# Tuning a nanobody against a 2Fe-2S ferredoxin-type domain

The surface covered by this nanobody combined a hydrophobic helical patch, an exposed tryptophan and loops edged with positively charged side chains. It belonged to a 2Fe-2S ferredoxin-type domain-containing protein.

Target sequence: MPKVVILKDGLRHEGEVRPNTNLVVRAGIKQFPFPHLRYSCGMGKCATCTCKVHQGAEHLAEPNWKEKKQLGERLEQGYRLACQLWINHDIEISQDDATAS

Starting nanobody: QVKLEESGGGSVQTGGSLRLTCAASGRTDSIAYMGWFRQAPGKEREFVSGILWDTGTTGYADSVKGRFTISRDNAKNTVDLQMNSLKPEDTAIYYCAALTMYRYGDGYEFYFYWGQGTQVTVSS

Computed backbone of the complex, before any changes:
């Protein structure tokens, strides 16, 4: 099972998820990564779920159109929208940065 | 739109059982999750249990683990919550919730829907 690490507010939160998991959907049923994952709309419209991917980015799908619209050049700096990611491999992300606007 | 209708609430003594059912209608082909929340008087609405539609993965609040079981029927777009060993602390209005997922090109949108609620009362 993929291991997910979330670095937020100076703390490390980790858990395992089933393959092909959307982290925002899991948080919506109050399972890990709840309550640690920051998100709001779940639609790729608000960028609240912006995260920086530190490990495992090579296993993620290419950025989709919503990520391109919301993040622009930040995609090249390793930022993604967590609500748009489907987890199939170990990954480490952080959410200490301000959200994109 | 998705509409949610809860049933099965009522009154029971401590140690008793109830089974709640939530039926989804409307645009149900996009349901990604269904679940239950509850709200006791003077408290905030809290998660009880949920089930992910594609994998069947279930989640439970710690306060109900081992006592409550969520199950689904994809053909009917229903979820049931079997509540056993009920306690007075379980007294609340129980709300069904659904999360829908829509795909637009290679992007995704998720929407939440709520039912009207059904009263569960557990007497000592």
């Amino acid at each position: 099972m993929p291991k997910v690490v979330i670095l937020k507010d100076g703390l490390r939160h980790e858990g395992e998820v089933r393959p092909n998991t959307n982290l925002v959907v899991r948080a919506g049923i109050k399972q890990f990564p709840f309550p640690h994952l920051r998100y709001s709309c779940g639609m790729g419209k608000c960028a609240t779920c912006t995260c920086k991917v530190h490990q495992g980015a090579e296993h993620l799908a290419e950025p989709n159109w919503k990520e391109k619209k919301q993040l622009g050049e930040r995609l090249e700096q390793g930022y993604r929208l967590a609500c748009q990611l489907w987890i199939n491999h170990d990954i480490e992300i952080s959410q200490d940065d301000a959200t994109a606007s | 739109q998705v509409k949610l209708e809860e049933s099965g609430g009522g009154s029971v003594q401590t140690g008793g059982s109830l089974r709640l059912t939530c039926a989804a209608s409307g645009r149900t082909d996009s349901i990604a999750y269904m679940g239950w929340f509850r709200q006791a008087p003077g408290k905030e609405r809290e998660f009880v249990s949920g089930i992910l539609w594609d994998t069947g993965t279930t989640g439970y609040a710690d306060s109900v683990k081992g006592r409550f079981t969520i199950s689904r029927d994809n053909a009917k777009n229903t979820v049931d919550l079997q509540m056993n060993s009920l306690k007075p602390e379980d007294t609340a209005i129980y709300y069904c919730a659904a999360l829908t997922m829509y795909r637009y090109g290679d992007g995704y949108e998720f929407y939440f829907y709520w039912g009207q609620g059904t009263q569960v009362t557990v007497s000592s």

Numbering runs sequentially along each chain, not by an antibody scheme. The nanobody's CDR1, CDR2 and framework met target R18, I29 and K30, while CDR3 stretched from V25 and W86 to G42, M43 and the N64–K66 segment.

All structures, and the effect of every change, were inferred from predictions of the complex rather than measured. Each trial altered the best design so far, the incumbent, and was compared with it.

## Y104D and F110R

These two CDR3 changes came out far ahead in the prediction. Binder position 104 kept its backbone hydrogen bond to target W65. F110 had lain against target N22, V25 and W86, whereas R110 packed on G42 and M43 and hydrogen-bonded to the C41 backbone, a suitable partner for arginine's donor groups. Binder A32 and L52 also gained contacts with the helical patch. Neither change could be credited alone, and both entered the incumbent.

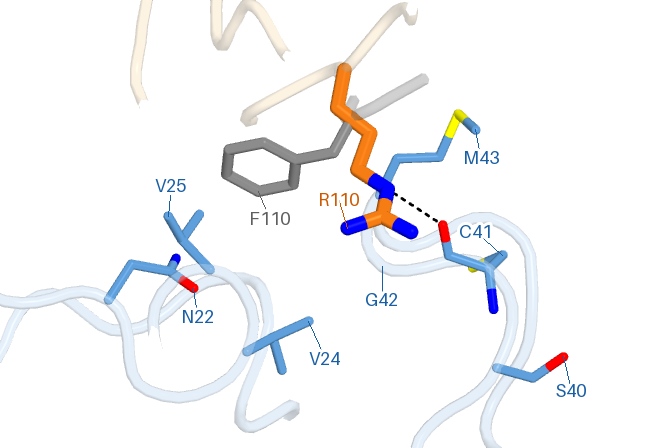
F110R beside target V25, C41, G42 and M43, with the old side chain gray, the new one orange and target residues blue. These views use one predicted model apiece and draw its polar contacts as dashes; a bond that most other predictions lack is treated as absent in the text.

## G59A

The calculation strongly disfavored G59A in CDR2. The glycine had only grazed target I29 and Q31, yet adding a methyl group left no reliable pose. Such faint contacts did not explain the loss.

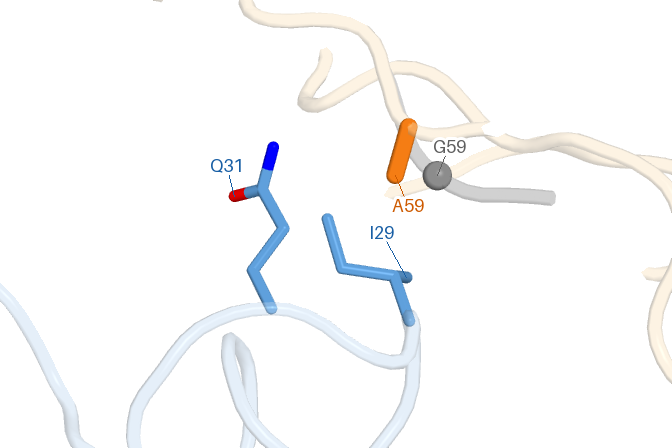
G59A near target I29 and Q31.

## E109K

E109K, in CDR3, ranked far lower. The glutamate had packed against target K66 and formed a salt bridge with it. Lysine probably turned that attraction into repulsion, and the complex could not be modelled with confidence.

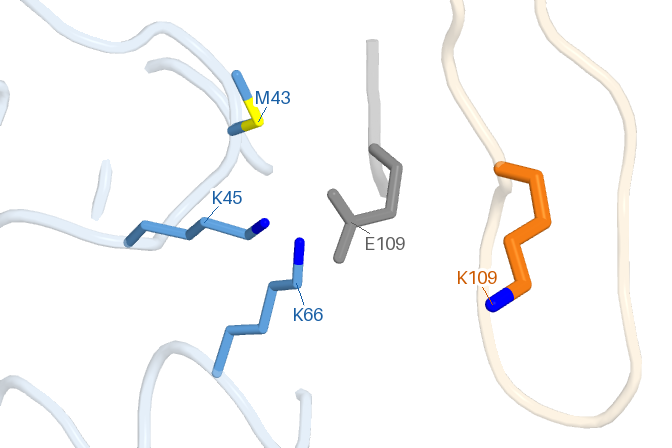
E109K laid onto the earlier pose, with target M43, K45 and K66.

## G50F

G50F was expected to hurt badly. This CDR2 glycine had just brushed target I29, and the phenylalanine variant found no dependable placement. A light contact need not mean spare room: the ring may have crowded I29 or the binder itself.

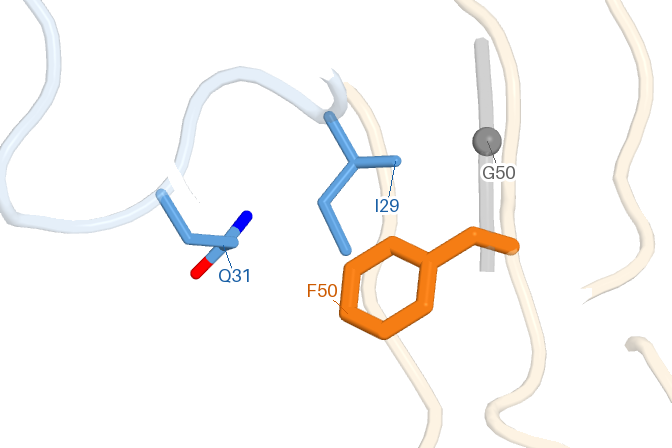
G50F near target I29 and Q31.

## G50N and T57V

This CDR2 pair fell far behind in the prediction. Asparagine added a polar group near hydrophobic target I29, while valine removed the hydroxyl from a threonine that had packed on target Q31. No convincing pose emerged, and either change could have been responsible.

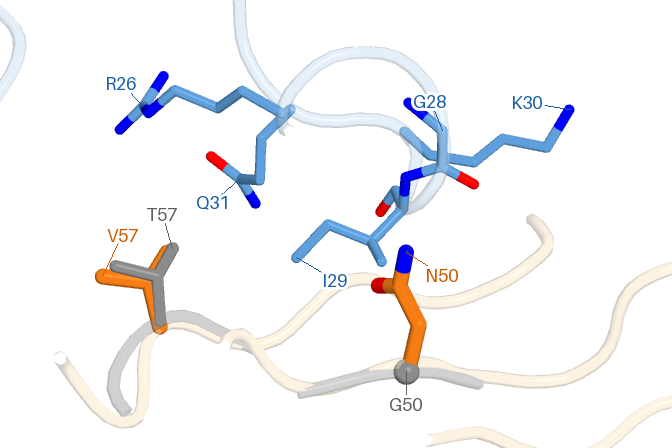
G50N and T57V laid onto the earlier pose, with target R26 and G28–Q31.

## G107S and R110F

Together, these CDR3 changes ranked far worse. Where glycine had made only glancing contacts, S107 packed on target N64 and K66 and hydrogen-bonded to W65. The restored F110 returned to target N22, V25 and W86. However, the pose shifted, and binder A32, Y33 and L52 lost contacts with V25, G28 and R26, respectively. The local gains may have cost the fit against the helix.

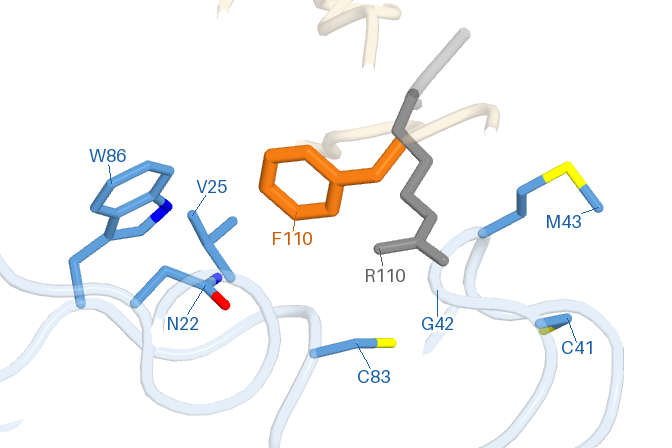
R110F among target N22, V25, G42, M43 and W86.

## G59L and G105S

The calculation weighed heavily against G59L in CDR2 with G105S in CDR3. The first glycine had skimmed target I29 and Q31, the second W65. With both replaced, the binder's placement became uncertain. G59A had already ranked poorly alone, so this said little about serine at 105.

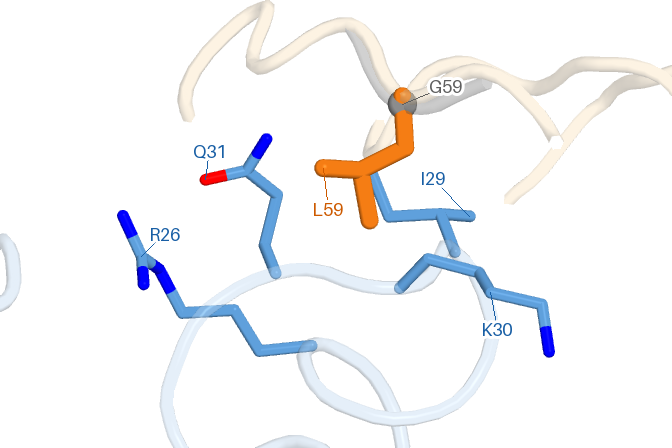
G59L laid onto the earlier pose, with target R26, I29, K30 and Q31.

## T55R and G59V

These CDR2 changes ranked lower. T55 had packed on target R18; R55 hydrogen-bonded to the P19 backbone but brought a like charge close to R18, a plausible penalty. V59 packed on target Q31, while binder A32, Y33 and L52 lost helix contacts. The drop was milder than for G59A, so size alone could not explain the results at 59.

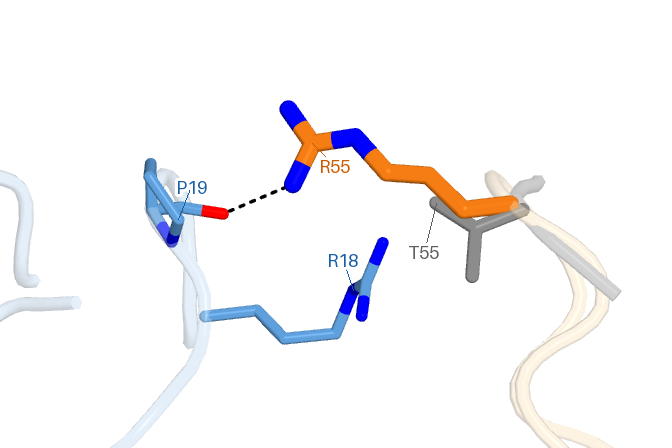
T55R near target R18 and P19, with the old binder laid onto the new pose.

## T55D

T55D came out ahead in the prediction. Aspartate packed on target R18 as threonine had, and binder M101 regained a contact with target W86. Placing a negative charge beside the arginine was the likely benefit. D55 joined the incumbent.

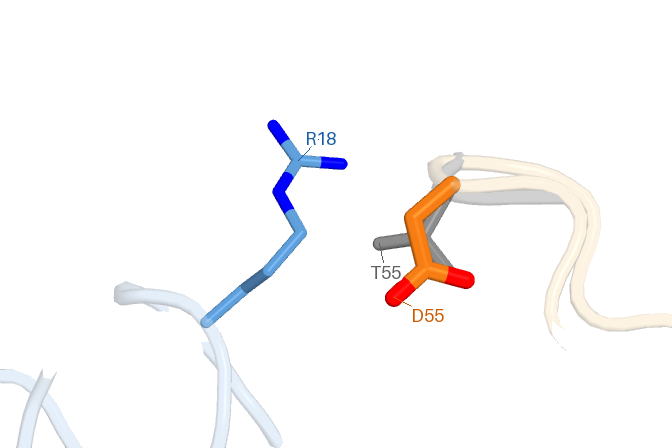
T55D beside target R18.

## D54Y

D54Y, also in CDR2, ranked worse. Neither aspartate nor tyrosine touched the target consistently, so direct contacts offered no explanation. The loss of negative charge in the neighborhood of target R18 was one possibility.

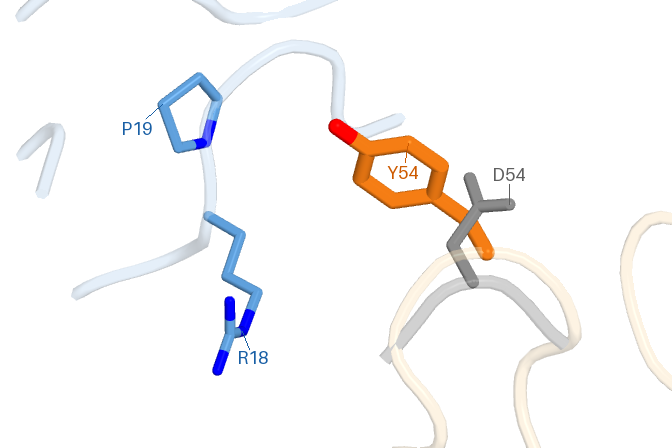
D54Y with target R18 and P19.

## G107V and R110K

This CDR3 pair was expected to hurt severely. Valine added a branched side chain where glycine had lain close to target N64–K66 and Q84. Lysine kept the charge of R110, but not the flat guanidinium tip of the residue that had packed on target G42 and M43. No trustworthy pose remained to separate the two effects.

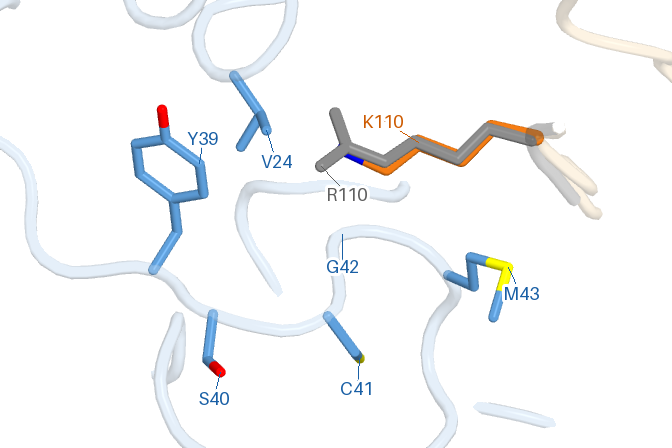
R110K near target V24 and Y39–M43.

## L52Y and R110S

L52Y in CDR2 with R110S in CDR3 ranked far lower. L52 had packed on target R26 and I29, and R110 on G42 and M43. Tyrosine may have been too bulky for the first site, or serine too short for the second; the prediction settled on no clear arrangement.

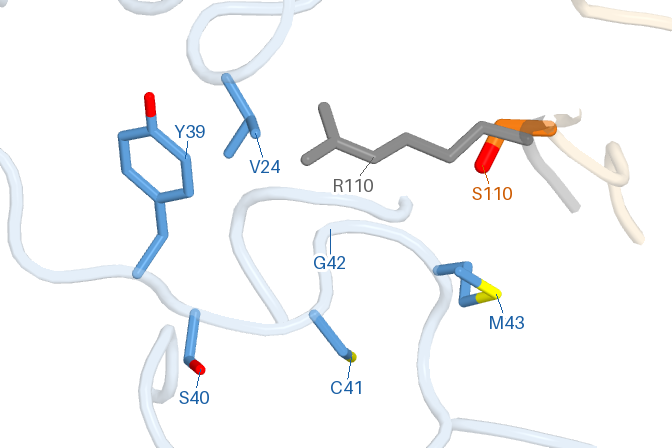
R110S laid onto the earlier pose, with target V24 and Y39–M43.

## Y33F

Y33F in CDR1 was strongly disfavored by the calculation. Tyrosine had packed on target G28 and I29, but phenylalanine kept only I29. New contacts from binder D104 to target W65 and from R110 to S40 did not compensate. Since only a hydroxyl was removed, that group probably helped seat the ring against the helix.

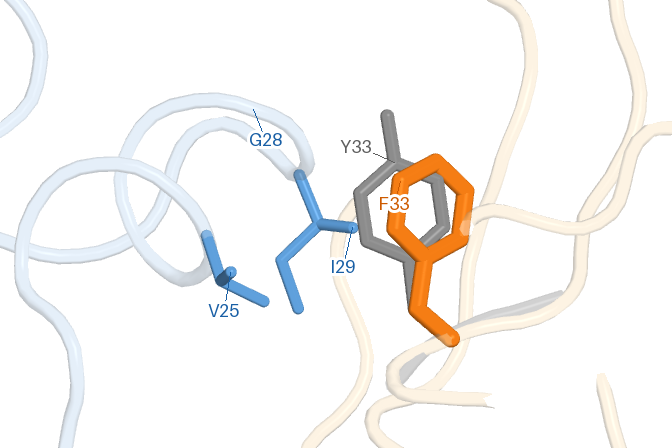
Y33F beside target V25, G28 and I29.

## L52H and R110W

These changes, in CDR2 and CDR3, finished far behind in the prediction. H52 gave up leucine's packing on target R26 and I29 and only grazed R18. W110 lay against target N22, V25 and W86, much as phenylalanine had, and hydrogen-bonded to the G42 and C83 backbones. The pose shifted, costing binder Y33 its G28 contact and E109 its packing on K66. Again an aromatic at 110 accompanied a displaced binder, though never as a lone change.

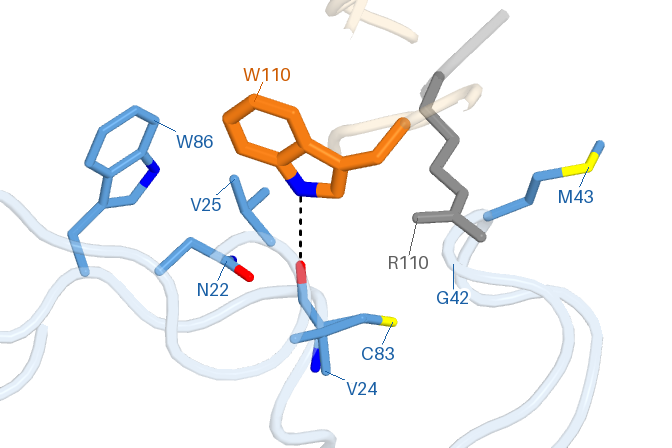
R110W among target N22, V25, G42, C83 and W86.

## D55L

D55L ranked far worse. The aspartate had rested against target R18, and leucine, similar in shape but uncharged, yielded no credible pose. This supported the idea that R18 preferred an acidic neighbor to a hydrophobic one.

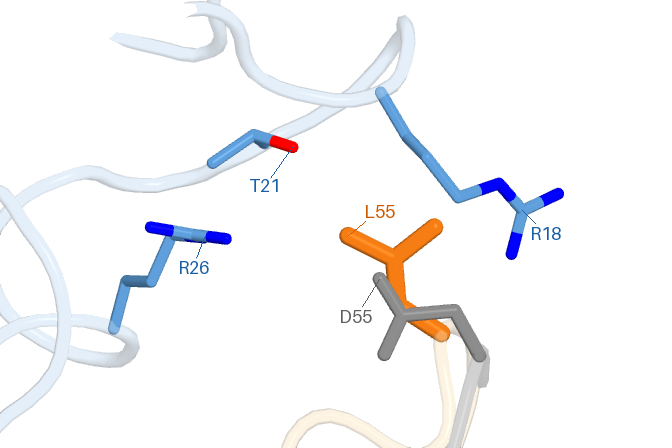
D55L laid onto the earlier pose, with target R18, T21 and R26.

## G50I

The calculation disfavored G50I by a wide margin. Isoleucine might have seemed a natural partner for target I29, which the glycine had scarcely reached, but the complex lost its well-defined pose. As with phenylalanine, lack of room was a reasonable inference.

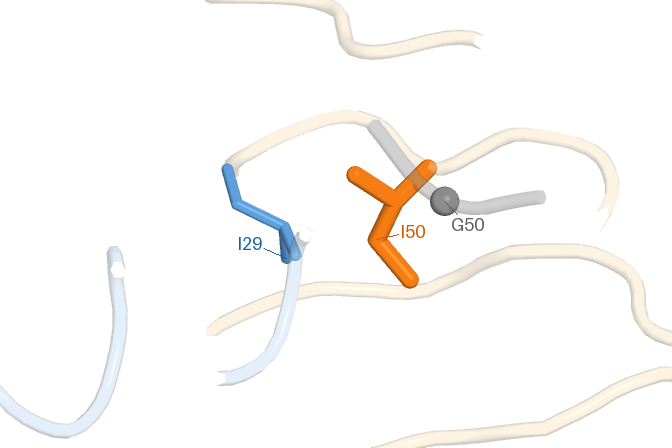
G50I beside target I29.

## Y108W

Y108W in CDR3 was expected to help. Tryptophan preserved the backbone hydrogen bonds to target K66 and Q84 and still packed on W86, though tyrosine's packing on Q84 disappeared. No new partner accounted for the gain; the broader ring may simply have fitted W86 better. W108 was carried forward.

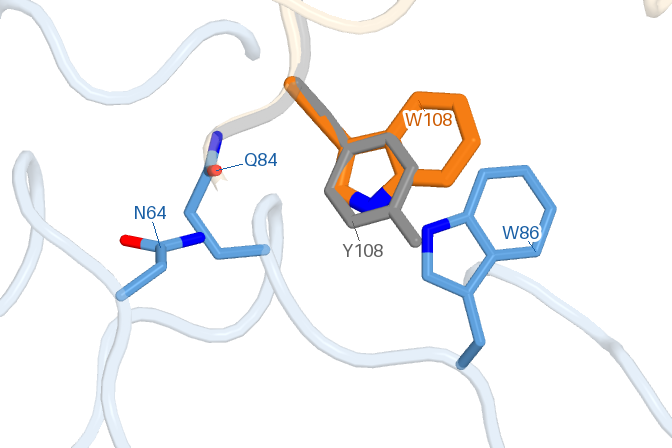
Y108W near target N64, Q84 and W86.

## T58P

T58P in CDR2 ranked about level with the incumbent. Proline retained the backbone hydrogen bond to target Q31, suggesting that the threonine side chain mattered little. The incumbent kept T58.

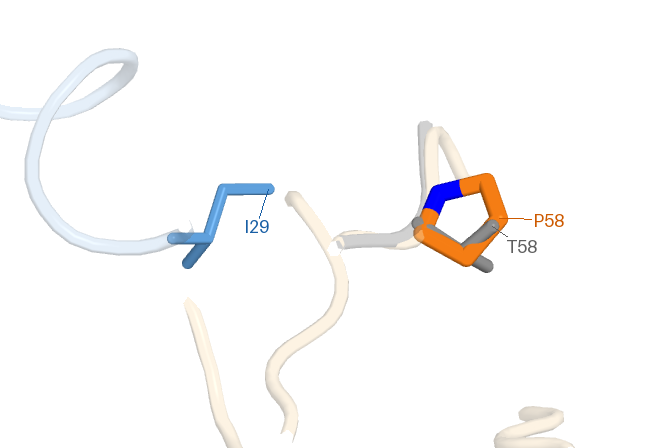
T58P near target I29.

## G107F

G107F came out far behind in the prediction, with no secure pose. The CDR3 glycine had lightly touched target N64–K66 and Q84, between two binder residues that made backbone hydrogen bonds there. A large ring probably crowded this stretch or disturbed the loop's shape.

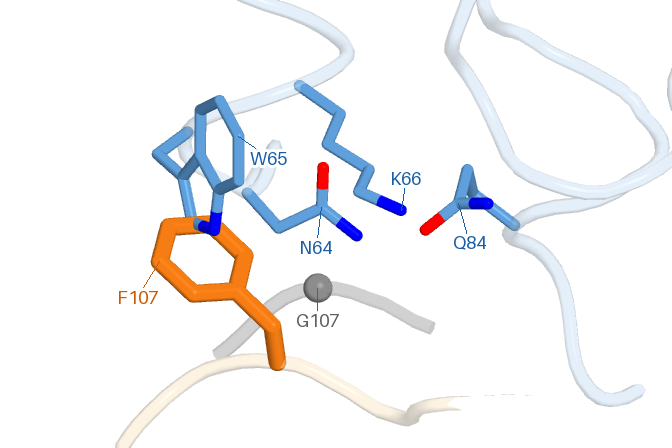
G107F laid onto the earlier pose, with target N64, W65, K66 and Q84.

## The resulting design

The best design carried T55D, Y104D, Y108W and F110R. It ranked far higher than the start, and its confidently predicted interface included a salt bridge from binder D55 to target R18.

Final nanobody: QVKLEESGGGSVQTGGSLRLTCAASGRTDSIAYMGWFRQAPGKEREFVSGILWDDGTTGYADSVKGRFTISRDNAKNTVDLQMNSLKPEDTAIYYCAALTMYRDGDGWERYFYWGQGTQVTVSS

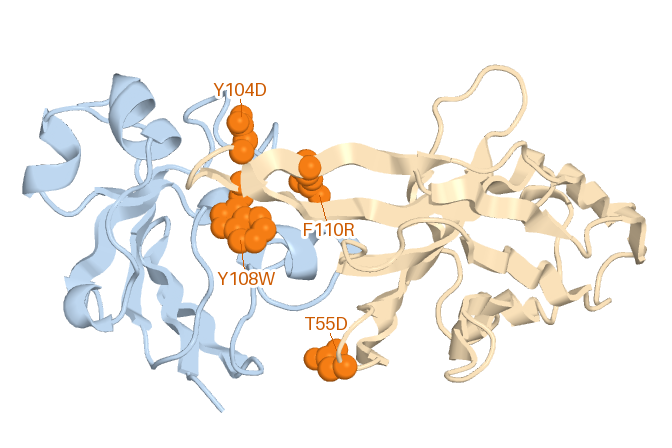
The whole final complex, with the target pale blue, the binder pale orange and side chains that differ from the start as orange spheres.

## What this target wants from a binder

The predictions favored acidic partners for two of the target's positive charges: binder D55 for R18 and E109 for K66. They also favored keeping D54, despite its lack of steady contact.

The target's helical patch, V25–I29, was covered by binder A32, Y33, F47, L52, L99 and M101. Here the calculation preferred tyrosine to phenylalanine at 33, and both variants lacking L52 ranked poorly, though each carried a second change.

In CDR3, the predictions favored tryptophan at 108 against target W86, with binder positions 104, 106 and 108 holding backbone hydrogen bonds to N64–K66 and Q84. Arginine at 110, against target G42 and M43, featured in every incumbent after the start, but its contribution was never isolated.

The predictions argued against a positive charge facing target R18 or K66, a hydrophobic residue at binder position 55, and side chains in place of binder G50, G59 and G107. Every variant that replaced one of those glycines ranked lower, however little contact the glycine had made.